Side-chain changes in a minibinder for a sigma-E factor

A phenylalanine on the target, met by side chains from the binder's first and second helices, is the landmark of this largely helical site. The target is an ECF RNA polymerase sigma-E factor from Idiomarinaceae, and the binder is a helical protein of 69 residues. All structures here are predicted, and every shift in binding is computed from them rather than measured.

Target sequence: MFAPSDERLVKRALENNKQAWLQLVQRYEGLVFNYALRMSRSRDDALDLMQEVFVSLFRNLAGWRGDSSFKNWLMRIAYYRCIEHFRKRKEFADDYDVDQQASGSEWHDPEAVYSGQEDTQRLVAAMQQLSLEQRLVVELKFFQQLKLQEISEQIEVPLNTVKSRLYKAVDRLQEILEAV

Starting binder: GLTPEERALFRRLMRILKAHLDSGRDEDDKRAVVVFKIILLQVLAYGTGNPRVKRAFRELLERYRRAAQ

Structure prediction before any mutation:
Amino acid sequence: MFAPSDERLVKRALENNKQAWLQLVQRYEGLVFNYALRMSRSRDDALDLMQEVFVSLFRNLAGWRGDSSFKNWLMRIAYYRCIEHFRKRKEFADDYDVDQQASGSEWHDPEAVYSGQEDTQRLVAAMQQLSLEQRLVVELKFFQQLKLQEISEQIEVPLNTVKSRLYKAVDRLQEILEAV
Amino acid sequence: GLTPEERALFRRLMRILKAHLDSGRDEDDKRAVVVFKIILLQVLAYGTGNPRVKRAFRELLERYRRAAQ
């Protein structure tokens, strides 16, 4: 009758129970996808990032010791996959100066992102006004609703750096609207 | 561009958000989340001119005003 806990699902998945693994993926698929959408340039990139996160989860599931919630631990995996994804893209972008046109059009069309989706997906195109570092701290603060100390620990920067990046993100949005 | 009323409101929302960041505390996170989302929708609306996004912005703003009462 009751939904199983993350601890129970993880234990059963580690015992090779495929149904428990499926339930774990289904429980967290939306959270990971919405994160990937906000960080990525396109829906295809978001799907690739989500796949990378769940592959990494499958390989590292035994590493969750229960010191933090499973959700927070999973989103830490998502953070590292996000950083690796953009590192690879930066290397390709150095080789292909003309690709910006194709990858940017999907996120500059809010109607394509907006139609029939959750409020968080509507905000994806606005997130493109922020740098990657700014998007990461905004994501963790305002969409994941982590405390500032938790953000500092997750991305491994001092607390004052987290505050500075959040402030710069807000300043960027203010600059855009003051110029309108 | 922004109407005088929209600009005044947006500057007020920006002050609320910056005060929250300056405090360094996690109190009022729910209010700060709502304020931040309103600001993002405003950036989107005025960057694109999309009437559906402008309507979504006004609907979210009305929900915020009701919740603040």

Each mutant is made from the best binder so far, called the baseline, and is compared with it.

The first change is p.Leu21Pro, in helix 1, where the leucine rests against target Leu166 and Tyr167. In this mutant, the predicted interaction with the target is weakened. No reliable bound arrangement emerges, plausibly because proline disrupts the helix and offers less hydrophobic surface. Leu21 stays.

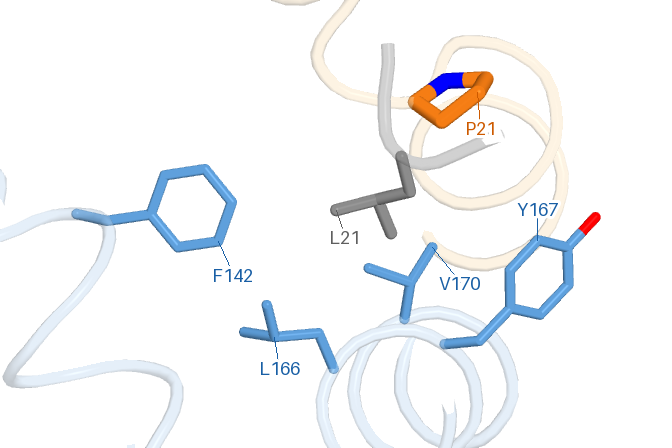
The p.Leu21Pro mutant laid onto the baseline pose, with the old side chain gray, the new one orange, and target Phe142, Leu166, Tyr167 and Val170 blue. Only one of the repeated predictions is pictured each time, with dashes for its possible hydrogen bonds; only those that persist from model to model count as bonds in the text.

Next, p.Asp26Glu and p.Gly47Glu come together in helix 2. Asp26 lies against target Lys147, while Gly47 has no lasting partner. What the pair does to predicted binding is improve it. Glu26 forms a salt bridge with Lys147, perhaps through its extra reach, and Glu47 grazes target Thr120, Gln121 and Arg122. The binder shifts, and its Arg7 and Arg11 engage target Glu178 more fully while its Phe36 leaves target Val138 and Leu173. Neither change can be credited alone, and both enter the baseline.

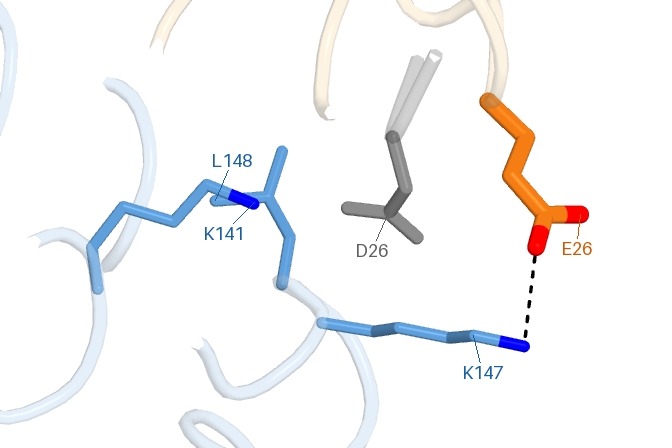
The p.Asp26Glu change, with target Lys141, Lys147 and Leu148.

The change p.Tyr46Ala removes a helix 2 ring that only brushes target Arg122 and Val180. Set against the baseline, the computed affinity comes out far behind. The mutant cannot be placed with confidence. Such light contacts hardly explain the loss, though the ring may also support the binder's own fold. Tyr46 is kept.

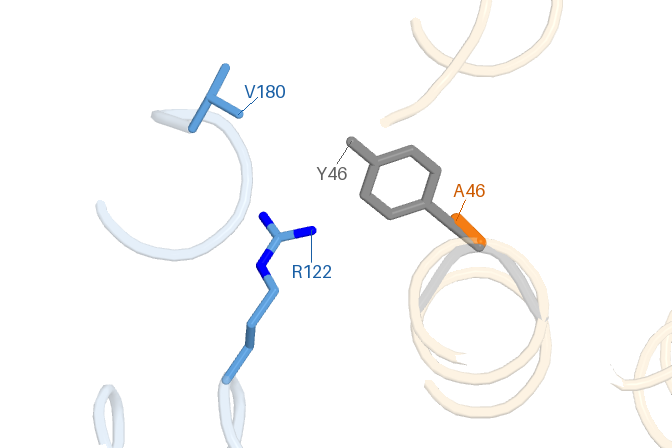
The p.Tyr46Ala mutant laid onto the baseline pose, with target Arg122 and Val180.

With p.Glu6Asp, a helix 1 side chain that makes no regular target contact is shortened. The prediction reads as probably a neutral change. Asp6 keeps the charge and likewise stays clear of the target, which may be why it matters little, although binder Arg7 loses its hydrogen bond to the backbone of target Glu178. The baseline retains Glu6.

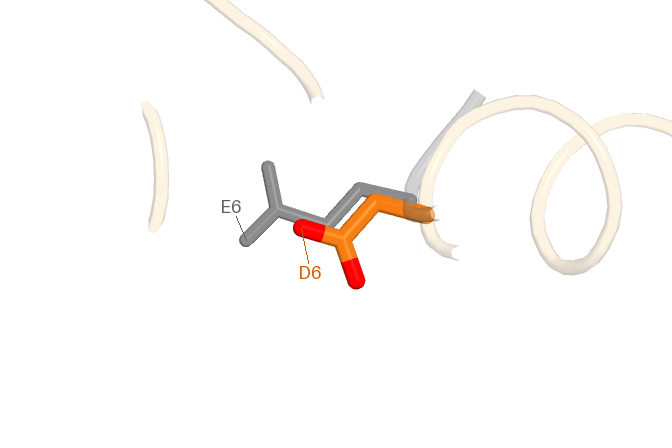
The p.Glu6Asp change, with no target residue near enough to draw.

In p.Ala32Leu, a larger side chain replaces a helix 2 alanine that just reaches target Phe142. What happens to modelled binding is that it drops sharply. No convincing complex is found, suggesting that there is too little room for leucine beside the ring. A light contact need not mean an empty pocket. Ala32 remains.

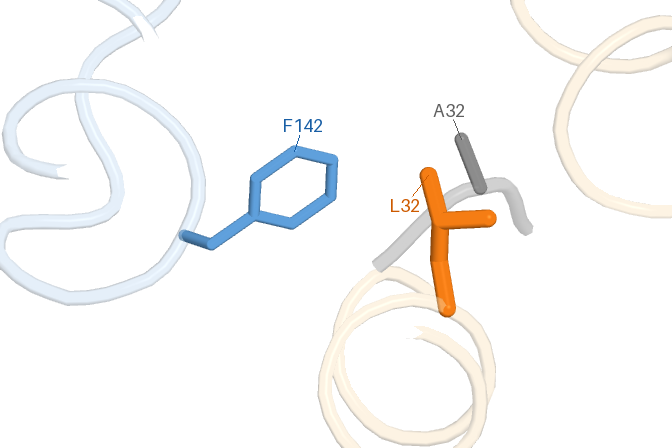
The p.Ala32Leu change beside target Phe142.

Another mutant combines p.Met14Ile and p.Glu47Pro. Met14, in helix 1, leans on target Gln174, and Glu47 skims target Thr120 through Arg122. In this mutant, the interaction is predicted to weaken. The pose moves, Ile14 touches target Val170 as well as Gln174, and Pro47 finds no steady partner. Binder Arg11, Lys18 and Asp22 all lose some packing. Proline and beta-branched isoleucine both suit helices less well than the residues they replace, so either could be responsible. Neither is kept.

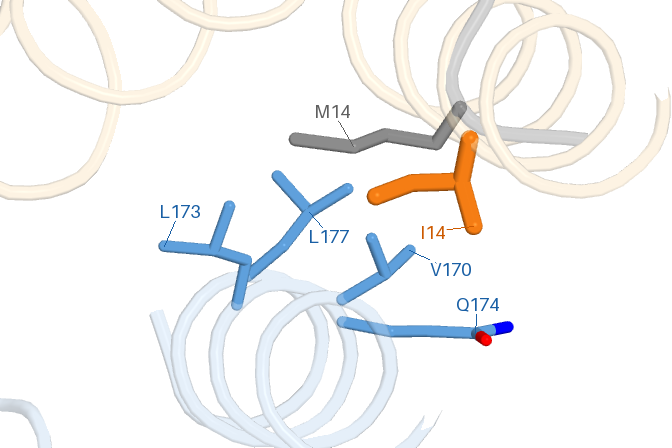
The p.Met14Ile change, with target Val170, Leu173, Gln174 and Leu177.

The pair p.Phe10Arg and p.Leu40Phe alters helices 1 and 2. Phe10 sits against target Gln174, Leu177 and Glu178, and Leu40 against target Leu123 and Phe143. The computed effect is to reduce binding greatly. No dependable pose results. Arginine may put a charge where a nonpolar surface is needed, or phenylalanine may crowd its neighbours, but this mutant cannot separate the two. The baseline stands.

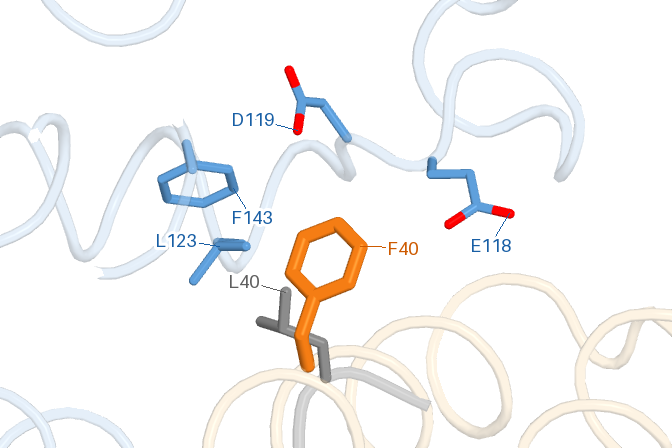
The p.Leu40Phe change, with target Glu118, Asp119, Leu123 and Phe143.

Together, p.Arg7Glu and p.Asp29Asn reverse one charge and remove another. Arg7, in helix 1, hydrogen-bonds to the backbone of target Glu178. Asp29, in helix 2, forms a salt bridge with target Lys141 and touches target Leu148. The expected affinity falls far behind that of the baseline. The binder's placement becomes uncertain, possibly because Glu7 repels Glu178, because neutral Asn29 cannot form an ion pair, or both. Both changes are dropped.

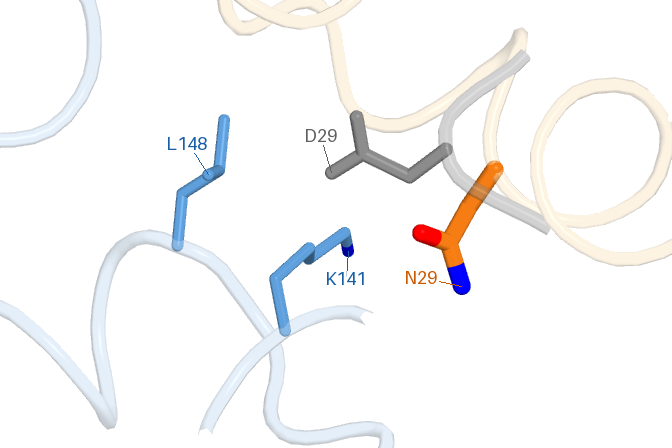
The p.Asp29Asn change laid onto the baseline pose, with target Lys141 and Leu148.

The change p.Glu26Phe puts an aromatic ring in place of the acid paired with target Lys147. On the prediction, this is probably a much worse binder. It has no trustworthy pose, and a likely reason is that a bulky, uncharged ring cannot complement the lysine as aspartate or glutamate can. Glu26 stays.

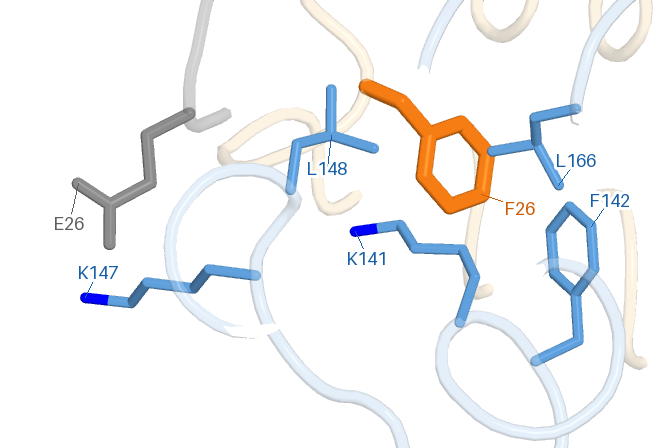
The p.Glu26Phe mutant laid onto the baseline pose, with target Lys141, Phe142, Lys147, Leu148 and Leu166.

In the loop at the binder's amino terminus, p.Leu2Phe replaces a leucine with no persistent target contact. With this change, predicted binding goes up. Phe2 lightly touches target Val180, and binder Glu47 settles against target Gln121. The larger ring may extend the nonpolar edge of the interface, though so faint a contact is only a partial explanation. Phe2 joins the baseline.

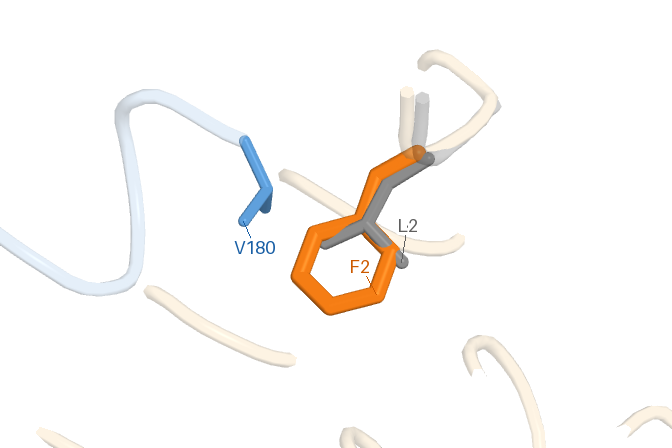
The p.Leu2Phe change near target Val180.

The change p.Leu40Val shortens the side chain lying against target Leu123 and Phe143. In this mutant, the modelled interaction is essentially preserved. Val40 still meets Leu123 but no longer reaches Phe143, which suggests that the latter contact is dispensable here. Leu40 is carried forward.

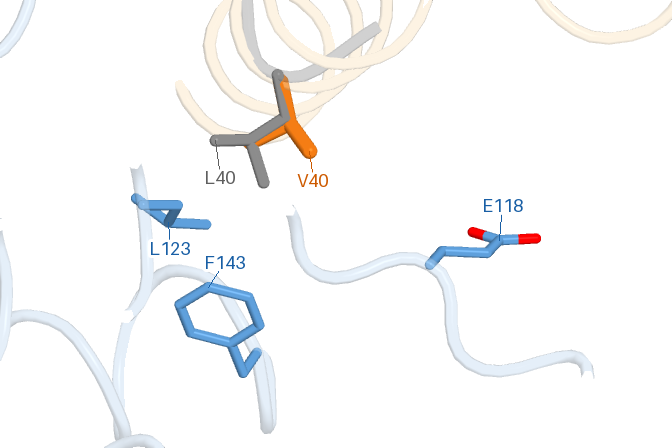
The p.Leu40Val change, with target Glu118, Leu123 and Phe143.

Back in helix 1, p.Lys18Gln replaces a lysine that lies along target Tyr167 and Val170, forms a salt bridge with target Asp171 and hydrogen-bonds to target Gln174. What this does to predicted binding is reduce it severely. Gln18 still touches Val170, but offers Asp171 only a hydrogen bond and loses Tyr167 and Gln174. Contacts gained elsewhere apparently cannot make up for the lysine's charge and reach. Lys18 is retained.

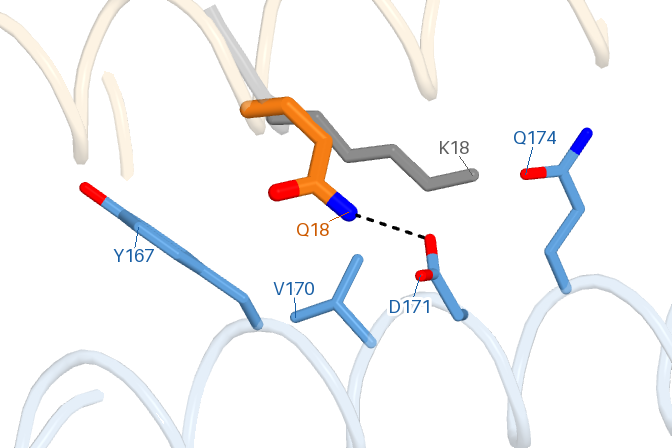
The p.Lys18Gln change, with target Tyr167, Val170, Asp171 and Gln174.

The change p.Glu47His exchanges a glutamate that now rests on target Thr120 and Gln121 and hydrogen-bonds to the latter's backbone. Against the baseline, the computed affinity comes out about even. His47 turns to target Arg122 and Val180, and neighbouring contacts rearrange, so one set of interactions seems to substitute for another. The baseline keeps Glu47.

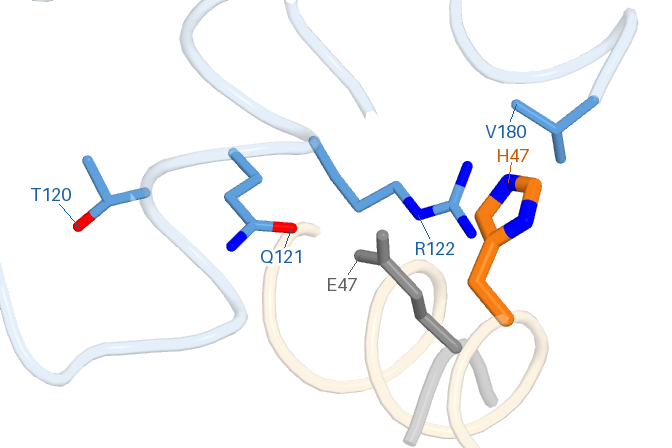
The p.Glu47His change, with target Thr120, Gln121, Arg122 and Val180.

With p.Asp22Arg, the charge is reversed at a helix 1 position in glancing contact with target Tyr167. The prediction marks this as probably a better binder. Arg22 lies against the tyrosine, and binder Val43 gains target Leu177, while binder Lys18 gives up some packing but keeps its salt bridge. Arginine's long chain and flat, positive tip plausibly suit an aromatic ring better than a short acid does. Arg22 enters the baseline.

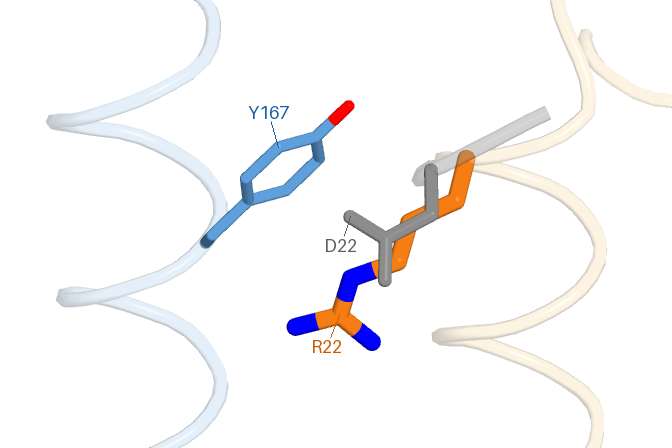
The p.Asp22Arg change beside target Tyr167.

The change p.Phe10His swaps the ring lying across target Gln174, Leu177 and Glu178 for a smaller, more polar one. Modelled binding goes down steeply. His10 touches only Glu178, and binder Arg7 loses its salt bridge to that residue. The likely cost is the loss of hydrophobic cover over Leu177, which would also fit the earlier mutant containing Arg10. Phe10 stays.

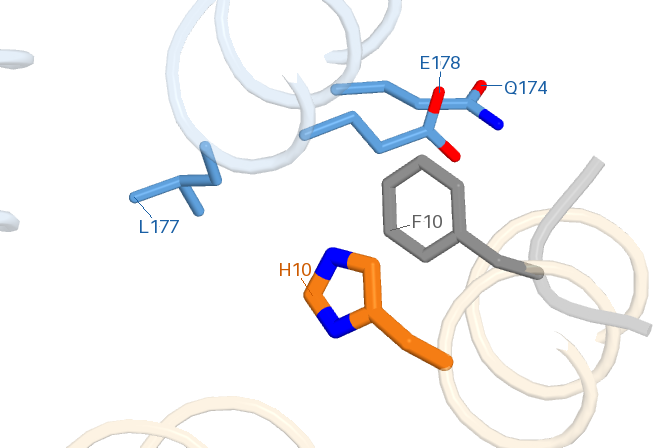
The p.Phe10His change, with target Gln174, Leu177 and Glu178.

The best design overall carries p.Leu2Phe, p.Asp22Arg, p.Asp26Glu and p.Gly47Glu. Its interface is modelled with confidence, and it is predicted to bind far better than the starting binder.

Final binder: GFTPEERALFRRLMRILKAHLRSGREEDDKRAVVVFKIILLQVLAYETGNPRVKRAFRELLERYRRAAQ

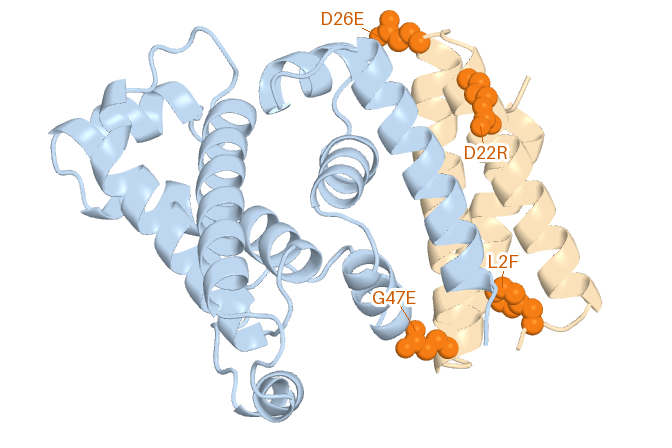
The whole final complex, with the target pale blue, the binder pale orange, and side chains that differ from the start as orange spheres.

For this target, the predictions favor a hydrophobic face bordered by matched charges. Binder Phe10 covers target Leu177, while binder Leu17, Leu21 and Phe36 gather around target Phe142. At the border, binder Lys18 pairs with target Asp171, binder Arg7 and Arg11 with target Glu178, and binder Glu26 and Asp29 with target Lys147 and Lys141, respectively. Among these, single changes support Phe10, Lys18, Leu21 and an acid at position 26, whereas the others rest on paired changes or modelled contacts.

Elsewhere on the binder, the predictions favor phenylalanine at position 2, arginine at 22, a small residue at 32 and tyrosine at 46. They tolerate leucine or valine at 40, glutamate or histidine at 47, and either acid at 6. They weigh against proline in the contacting helices, polar replacements for Phe10, removal of paired charges, and extra bulk at position 32.